Biochemist: The target is a DUF5666 domain-containing protein from Hyphomicrobiales: MSNFVQNNCRVLGTHLTGTTNTTVLTATGYTQVIGVRLSNITSSDKTASVGFYSISATDEYKLLFQHIVPANSAVWLPLDAFALNVGDEIRVQASAANSIDVVTSIAEVPGRSG

The starting antibody Fv, numbered sequentially along each chain, is: VH: QVQLQESGPGLVKPSETLSLTCTVSGFSISNSTLHWVRQAPGKGLEWLGVILSNGFVLYNTPFTSRLTISVDTSKNQFSLKLSSVTAADTAVYYCARFLEEENAHWGQGTLVTVSS VL: EIVLTQSPDFQSVTPKEKVTITCRASQSVDEFLHWYQQKPDQSPKLLIKHASELQSGIPSRFSGSGSGTDFTLTINSLEAEDAATYYCQQTLSLPFTFGQGTKLEIK

Predicted structure:
Amino acid sequence: MSNFVQNNCRVLGTHLTGTTNTTVLTATGYTQVIGVRLSNITSSDKTASVGFYSISATDEYKLLFQHIVPANSAVWLPLDAFALNVGDEIRVQASAANSIDVVTSIAEVPGRSG
Amino acid sequence: QVQLQESGPGLVKPSETLSLTCTVSGFSISNSTLHWVRQAPGKGLEWLGVILSNGFVLYNTPFTSRLTISVDTSKNQFSLKLSSVTAADTAVYYCARFLEEENAHWGQGTLVTVSS
Amino acid sequence: EIVLTQSPDFQSVTPKEKVTITCRASQSVDEFLHWYQQKPDQSPKLLIKHASELQSGIPSRFSGSGSGTDFTLTINSLEAEDAATYYCQQTLSLPFTFGQGTKLEIK
Repeated sequence: MSNFVQNNCRVLGTHLTGTTNTTVLTATGYTQVIGVRLSNITSSDKTASVGFYSISATDEYKLLFQHIVPANSAVWLPLDAFALNVGDEIRVQASAANSIDVVTSIAEVPGRSG
Repeated sequence: QVQLQESGPGLVKPSETLSLTCTVSGFSISNSTLHWVRQAPGKGLEWLGVILSNGFVLYNTPFTSRLTISVDTSKNQFSLKLSSVTAADTAVYYCARFLEEENAHWGQGTLVTVSS
Repeated sequence: EIVLTQSPDFQSVTPKEKVTITCRASQSVDEFLHWYQQKPDQSPKLLIKHASELQSGIPSRFSGSGSGTDFTLTINSLEAEDAATYYCQQTLSLPFTFGQGTKLEIK
């Protein structure tokens, strides 16, 4: 049985190739963020920051700031009831180039395409 | 440092298409949210539209049939085209980025005159 | 769309006096109301973000207040360089909108 208007659940992947604050999700419709996984693919500890950009505020708010992601390990940031409106973003910044993979789990409302 | 600069022809004939380019530096236009705003001489500011960081475009309602906003990532350029112009479209056109918690960045603006 | 109405449209002001400019929104914009200063032939300059947050480099004589539908920009001791047009802007929802502007001149 499908939940026809529940959600289109999707998983998005981003390789962070540099150390710049990188947009990993841009909402083009009503979107709930289930969580963000930060995976350190190197053999030394790194840090990562996760931000929420609000187009209404025209400003970014940190959800994690310089959080340690241990070598060869991952950190899961769950986001309960975290809804994005059109133009809102999730951004991630790693402490070192080519060190963090980001996997973002979302649920989008069907029939609202942007 | 973040900079935006508008360019394009200063004079456009009525019924033709106005075409402007915003060249940016200090950030990558890829995955950036960028806005166009205009101001008729002696008048107030009017928001035209936005291109979101994933390329999705939203237009202010009066312009939905005439306005096209696009990005050329290879040139780090963000463009506006407004078709079927009239004298009412004479304005200074600005590109803008509302990005960081402390700053709004506007280009210097470019005047486009529609001569009837 | 959300309409912003500024008052007054124009004011001629004596230096050193207090100036108050208001912005009224047609519906609540929460705190997502911003104030810009624009001098002739220049781009708008952000003065105040989120109704009351004074931007870096802006003189402390400028202040903002309000939330919801009623907002105020205050210049506590006007200086000659403050002669400009002032705009409010809402960013709660697209399309972003601006007030019609308030022009200040020096007497």

Structural biologist: All structures and binding outcomes here are computed predictions, not assay measurements.

Biochemist: Does changing heavy-chain asparagine 54 to serine, with light-chain leucine 92 to serine and phenylalanine 96 to tryptophan, improve or worsen binding?

Structural biologist: It improves predicted binding, so this variant becomes the parent. Light-chain Trp96 rests against target Ile55 and Thr58, which phenylalanine only grazes, perhaps filling that space better. Heavy-chain Ser54 still meets target Thr26, and light-chain Ser92 keeps a backbone hydrogen bond to target Ser56. No single mutation can take the credit.

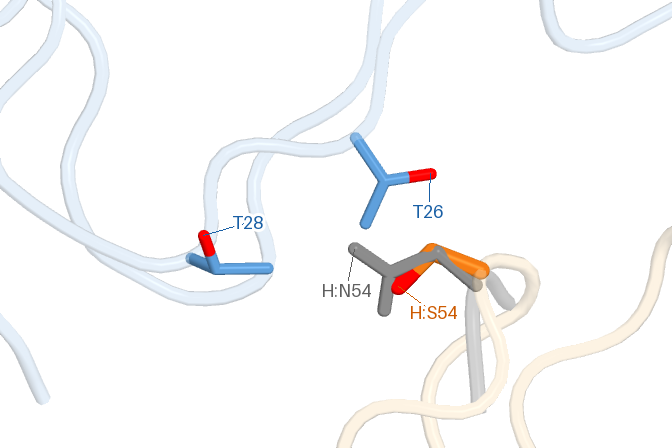
Heavy-chain asparagine 54 to serine beside target Thr26 and Thr28, with the old side chain gray, the new orange and target residues blue. Dashes in these pictures mark polar contacts in a single prediction; the discussion ignores those that don't recur across predictions.

Biochemist: Is complex formation favoured or disfavoured by heavy-chain asparagine 31 to serine and phenylalanine 98 to glycine, plus light-chain threonine 91 to glutamine?

Structural biologist: Strongly disfavoured, with no reliable pose predicted. The parent's light-chain Thr91 sits against target Ser56 and Thr58, hydrogen-bonding to the former's backbone, and glutamine may be too long there. Both heavy-chain residues make only marginal contact, though glycine could loosen its loop.

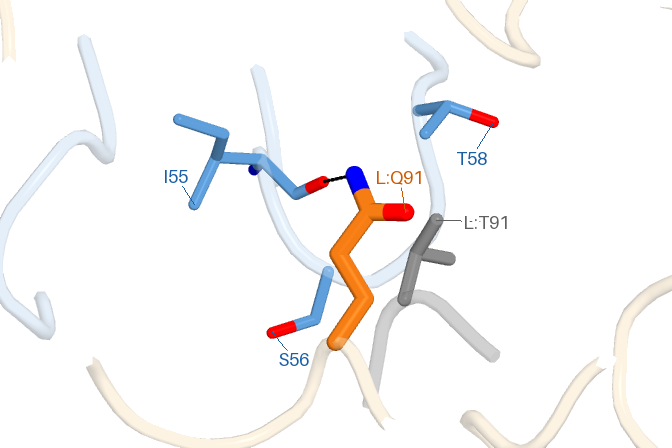
Light-chain threonine 91 to glutamine, with target Ile55, Ser56 and Thr58.

Biochemist: Heavy-chain phenylalanine 56 to lysine would impair recognition. True?

Structural biologist: True, predicted recognition suffers. Lysine keeps the contact with target Thr28 and adds a hydrogen bond to its backbone, but light-chain Lys49 loses its bond to the target's Thr58 backbone. A flexible, charged side chain may replace the ring poorly in this pose.

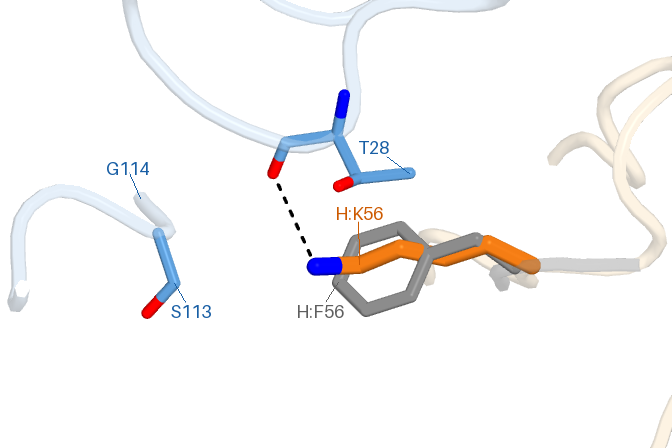
Heavy-chain phenylalanine 56 to lysine, with target Thr28, Ser113 and Gly114.

Biochemist: How is recognition altered by heavy-chain serine 54 to asparagine and leucine 99 to aspartate, with light-chain serine 92 to leucine and tryptophan 96 to phenylalanine?

Structural biologist: It worsens greatly in the prediction, leaving no convincing complex. Three mutations restore starting residues, giving up the tryptophan against target Ile55 and Thr58. Only heavy-chain Asp99 is new, so a charge may be unwelcome where leucine brushes target Thr58.

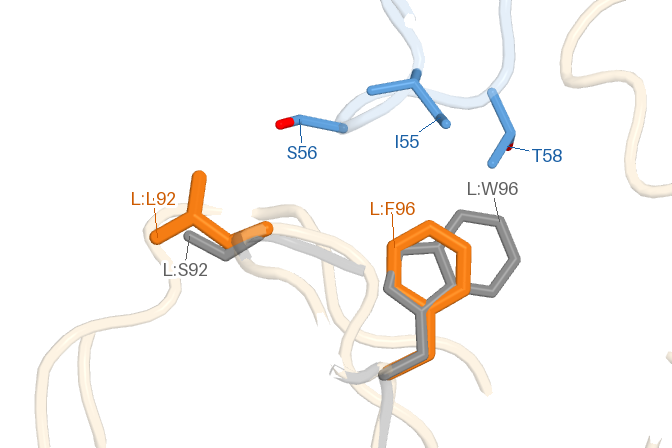
Light-chain serine 92 to leucine and tryptophan 96 to phenylalanine, overlaid on the parent's pose near target Ile55, Ser56 and Thr58.

Biochemist: Good or bad for binding: heavy-chain leucine 52 to glutamine, serine 53 to asparagine, serine 54 to glycine and phenylalanine 98 to histidine?

Structural biologist: Predicted to be very bad, and the antibody cannot be placed with confidence. In the parent, heavy-chain residues 52 to 54 all meet target Thr26, with the leucine also covering target Gly87 and heavy-chain Ser53 bonding to target Glu89. Rewriting that stretch probably spoils its fit, though the histidine may contribute.

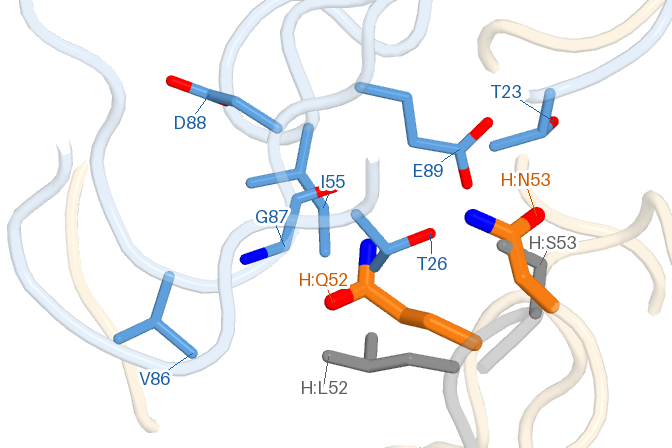
Heavy-chain leucine 52 to glutamine and serine 53 to asparagine, overlaid on the parent's pose near target Thr26, Gly87 and Glu89.

Biochemist: Can you tell me whether heavy-chain serine 54 to asparagine alone improves or worsens binding?

Structural biologist: Neither; the prediction looks neutral, and serine stays. Both residues lie against target Thr26. This suggests the earlier gain comes from one or both light-chain mutations.

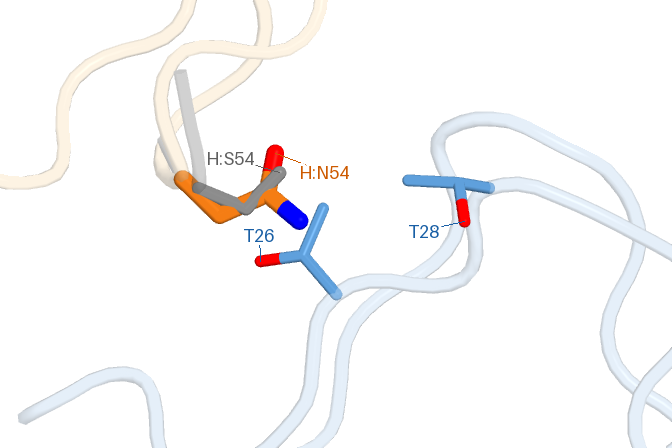
Heavy-chain serine 54 to asparagine, with target Thr26 and Thr28.

Biochemist: Do heavy-chain asparagine 31 to serine and serine 53 to tyrosine, plus light-chain lysine 49 to histidine, favour or disfavour the complex?

Structural biologist: They are predicted to disfavour it. Heavy-chain Tyr53 leans on target Arg91, giving up serine's hydrogen bonds to target Thr26 and Glu89, although heavy-chain Ser54 picks up the glutamate. Light-chain positions 49 and 50 lose their bonds to the target backbone at Thr58 and Ala57. The polar losses plausibly outweigh the gains.

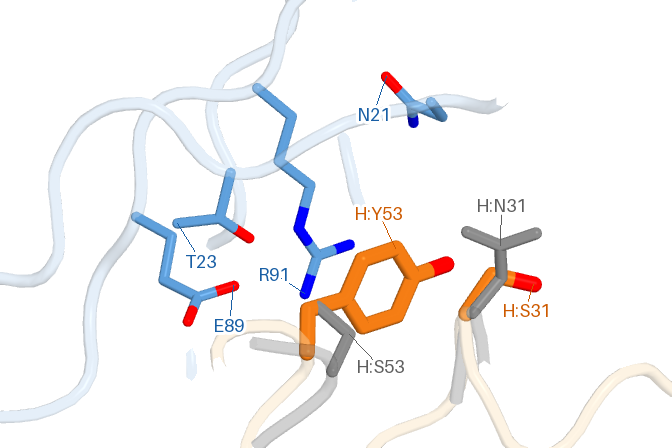
Heavy-chain serine 53 to tyrosine and asparagine 31 to serine near target Thr23, Glu89 and Arg91, with the parent overlaid on the new pose.

Biochemist: Heavy-chain threonine 33 to aspartate, phenylalanine 56 to lysine, leucine 99 to valine and glutamate 101 to lysine would impair recognition. True?

Structural biologist: Not true; predicted recognition improves, and this becomes the parent. The pose shifts. Heavy-chain residue 33 trades a hydrogen bond to target Glu89 for bonding and packing with target Tyr53. Heavy-chain Ser54 takes over that glutamate from its neighbour Ser53, and the backbone of heavy-chain Glu100 gains bonds to target Thr58.

Heavy-chain residue 56 moves from target Thr28 to Thr26, while heavy-chain Val99 and Lys101 make little or no contact. The lysine at 56 is unfavourable alone, so its companions may accommodate or outweigh it.

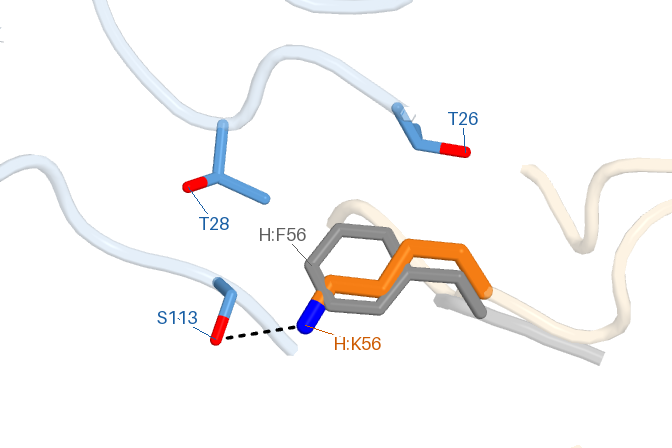
Heavy-chain phenylalanine 56 to lysine near target Thr26 and Thr28, with the previous parent overlaid on the new pose.

Biochemist: How do heavy-chain aspartate 33 to proline, leucine 52 to tyrosine and serine 54 to tyrosine alter recognition?

Structural biologist: Predicted recognition falls sharply, without a dependable pose. Proline cannot reproduce aspartate's hydrogen bond to target Tyr53, and two large rings may crowd the area where serine meets target Thr23 and Glu89.

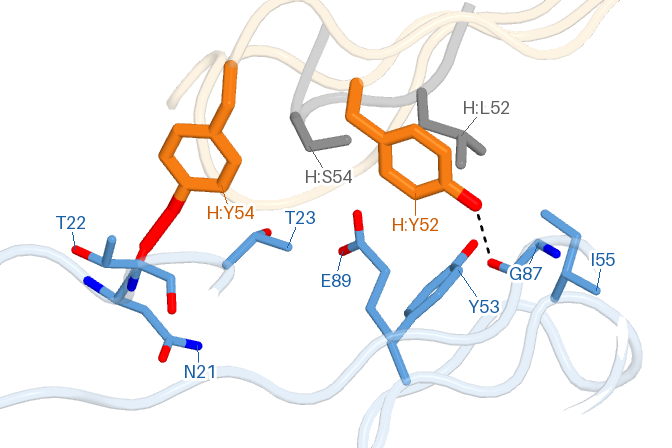
Heavy-chain leucine 52 to tyrosine and serine 54 to tyrosine, with target Thr23, Gly87 and Glu89.

Biochemist: Good or bad for binding: heavy-chain lysine 56 to leucine and phenylalanine 98 to tyrosine, with light-chain tryptophan 96 to methionine?

Structural biologist: Very bad, as modelled. Heavy-chain Leu56 reaches target Thr28 as well as Thr26, and heavy-chain residue 98 remains peripheral. But methionine only skims target Ile55 and Thr58, perhaps lacking tryptophan's broad face. The pose shifts, breaking heavy-chain Ser54's bond to target Glu89 and the backbone pairing of heavy-chain Glu100 with target Thr58.

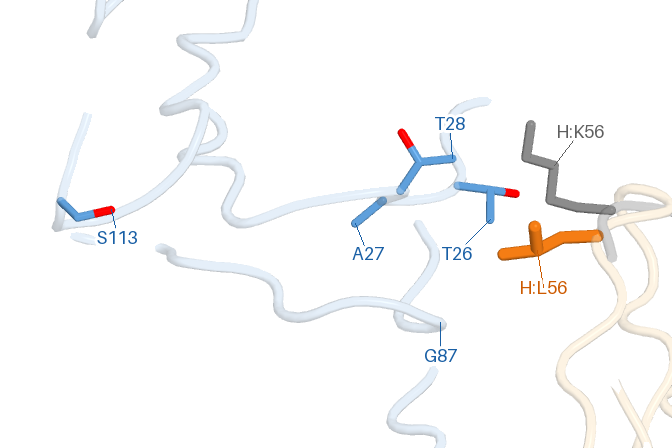
Heavy-chain lysine 56 to leucine, with target Thr26 and Thr28.

Biochemist: Does binding improve or worsen with heavy-chain aspartate 33 to methionine and leucine 52 to lysine, plus light-chain phenylalanine 32 to isoleucine and threonine 91 to asparagine?

Structural biologist: It is expected to worsen greatly, and no trustworthy arrangement emerges. The parent holds target Tyr53 with heavy-chain Asp33, target Ser56 and Ala57 with light-chain Phe32, and that same serine with light-chain Thr91. Disturbing both chains' footholds together is probably too much.

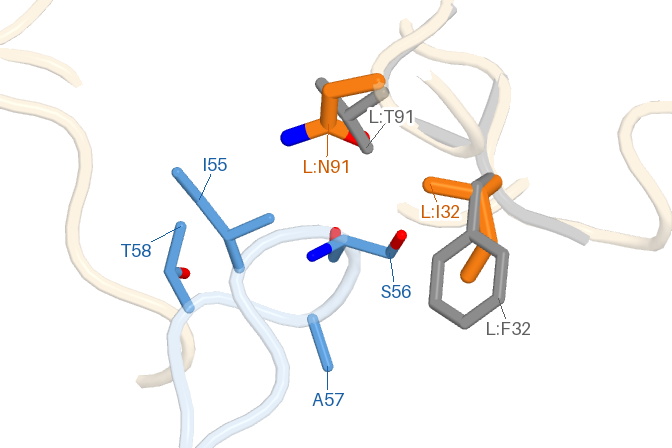
Light-chain threonine 91 to asparagine and phenylalanine 32 to isoleucine, overlaid on the parent's pose near target Ser56 and Ala57.

Biochemist: Is the complex favoured or disfavoured by heavy-chain aspartate 33 to proline, with light-chain serine 52 to threonine and tryptophan 96 to phenylalanine?

Structural biologist: Disfavoured, in the prediction. Proline touches target Tyr53 without the hydrogen bond, and phenylalanine scarcely reaches target Ile55 and Thr58; either loss could matter. As the pose shifts, target Glu89 passes from heavy-chain Ser54 back to Ser53. Light-chain residue 52 has no lasting contact either way.

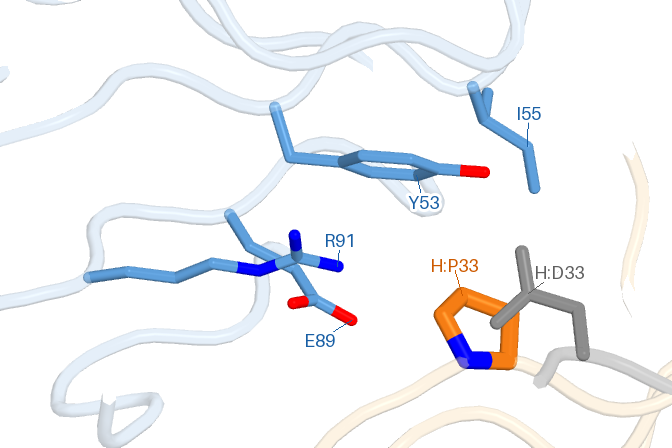
Heavy-chain aspartate 33 to proline, with target Tyr53, Ile55 and Glu89.

Biochemist: Heavy-chain serine 53 to tyrosine, lysine 56 to serine and valine 99 to asparagine would impair recognition. True?

Structural biologist: True, computed recognition declines. Yet tyrosine adds hydrogen bonds to target Arg91 and the target's Asn21 backbone, the new serine adds one to target Thr26, and asparagine, like valine, just brushes target Thr58. These contacts don't explain the decline.

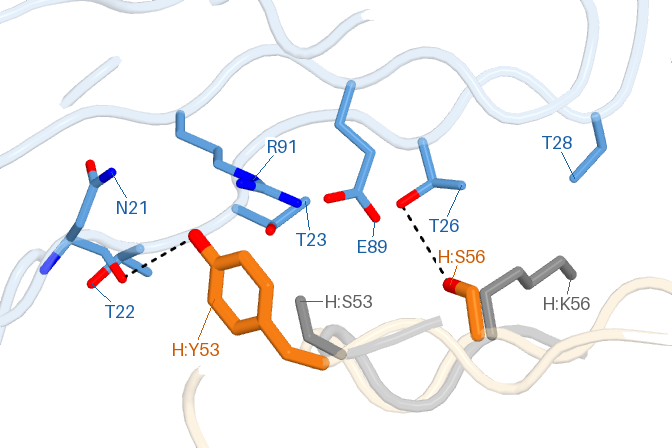
Heavy-chain serine 53 to tyrosine and lysine 56 to serine, with target Asn21, Thr26 and Arg91.

Biochemist: How does heavy-chain leucine 52 to phenylalanine alter recognition?

Structural biologist: Predicted recognition becomes far worse. The ring presses on target Thr26, Ile55 and Gly87, which leucine touches lightly. However, heavy-chain Ser54 loses its bond to target Glu89, heavy-chain Glu100 loses one to target Thr58, and heavy-chain Asp33 ends up near the like charge of target Glu89. Extra bulk seems to upset the surrounding polar contacts.

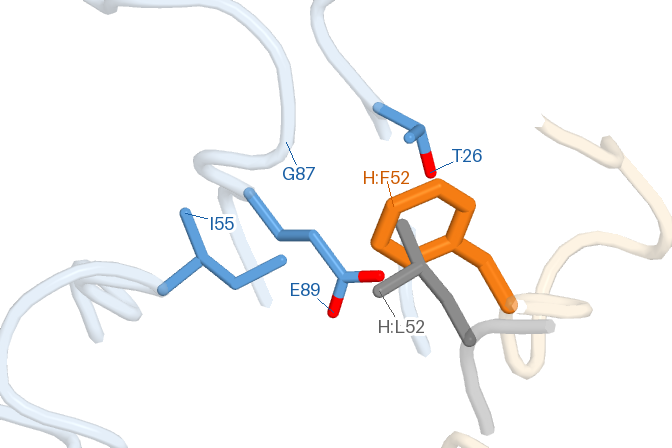
Heavy-chain leucine 52 to phenylalanine, with target Thr26, Ile55, Gly87 and Glu89.

Biochemist: Good or bad for binding: heavy-chain leucine 52 to threonine?

Structural biologist: Very bad by prediction, with no credible pose. Since both a shorter polar residue and a larger aromatic one fare poorly, leucine's size and shape appear to matter despite its light contacts.

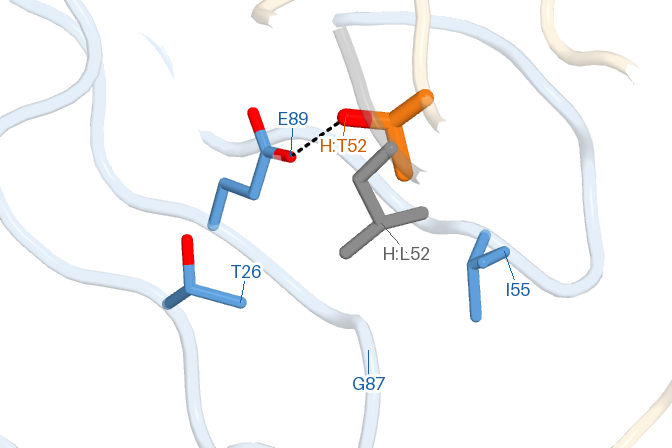
Heavy-chain leucine 52 to threonine, with target Thr26, Ile55, Gly87 and Glu89.

Biochemist: Can you tell me whether heavy-chain asparagine 103 to glycine improves or worsens binding?

Structural biologist: It improves predicted binding and joins the parent. Neither residue holds any steady contact with the target, so direct contacts offer no explanation. Glycine might let the third heavy-chain binding loop settle more comfortably.

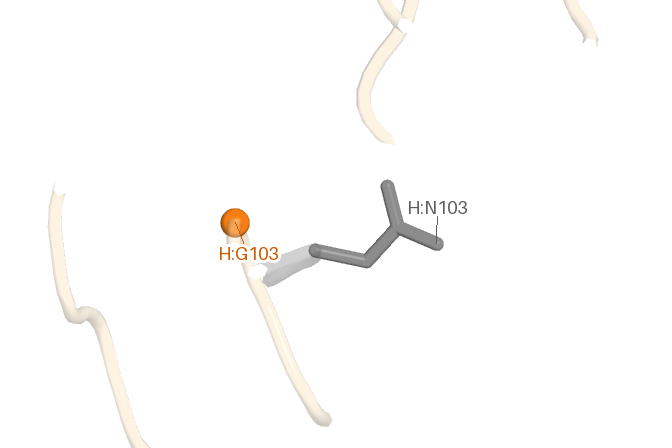
Heavy-chain asparagine 103 to glycine, with no target residue near enough to draw.

Biochemist: Is complex formation favoured or disfavoured by heavy-chain aspartate 33 to tyrosine, leucine 52 to glycine and serine 54 to aspartate?

Structural biologist: Strongly disfavoured, as computed. Tyrosine lies against target Tyr53, Ile55 and Glu89, bonding to that glutamate and the target's Gly87 backbone instead of its Tyr53. But glycine loses contact, heavy-chain Asp54 brings negative charge beside target Glu89, and heavy-chain Ser53 loses a bond to target Arg91. Repulsion and the missing leucine are plausible causes.

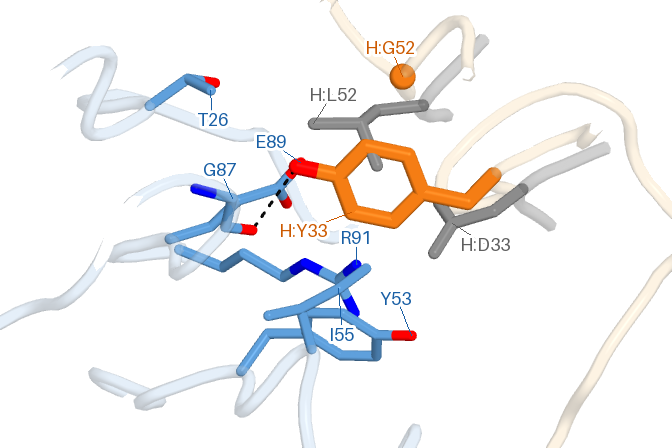
Heavy-chain aspartate 33 to tyrosine and leucine 52 to glycine, with target Tyr53, Ile55, Gly87 and Glu89.

Biochemist: Which design is best overall?

Structural biologist: The one carrying heavy-chain Asp33, Ser54, Lys56, Val99, Lys101 and Gly103, with light-chain Ser92 and Trp96. It has a confidently modelled interface and far better predicted binding than the start: VH: QVQLQESGPGLVKPSETLSLTCTVSGFSISNSDLHWVRQAPGKGLEWLGVILSSGKVLYNTPFTSRLTISVDTSKNQFSLKLSSVTAADTAVYYCARFVEKEGAHWGQGTLVTVSS VL: EIVLTQSPDFQSVTPKEKVTITCRASQSVDEFLHWYQQKPDQSPKLLIKHASELQSGIPSRFSGSGSGTDFTLTINSLEAEDAATYYCQQTSSLPWTFGQGTKLEIK

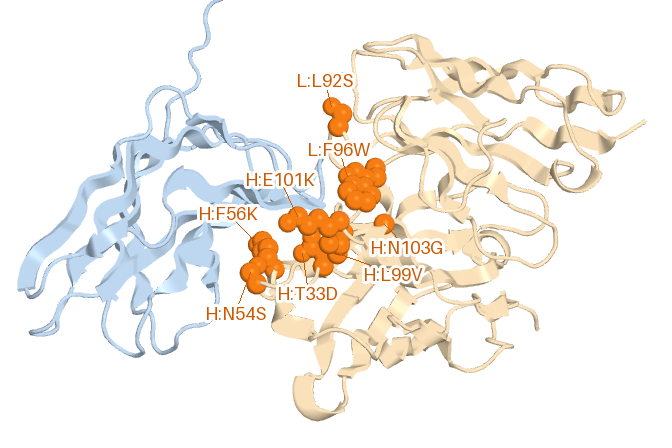
The whole final complex, with the target pale blue, the binder pale orange and side chains that differ from the start as orange spheres.

Biochemist: What does this target want from a binder?

Structural biologist: Along target Ile55 to Thr58, the predictions favour broad nonpolar surfaces and backbone hydrogen bonds. Light-chain Trp96, Phe32 and Leu94 supply the packing, while light-chain Thr91 and Ser92 and heavy-chain Glu100 supply the bonds. Heavy-chain Leu58 and Tyr59 extend the interface to target Val86 and Gly114.

On the target's strands, they favour small polar partners: heavy-chain Asp33 for target Tyr53, heavy-chain Ser53 for target Arg91, and heavy-chain Ser54 for target Thr26 and Glu89. They also prefer heavy-chain Leu52 and Gly103, both supported by single mutations.

The predictions argue against resizing that leucine or placing negative charge beside target Glu89. Less certainly, since those mutations come in groups, they discourage rings at heavy-chain 53 and 54, smaller residues at light-chain 96 and replacing light-chain Thr91. Added contacts alone do not ensure better predicted binding.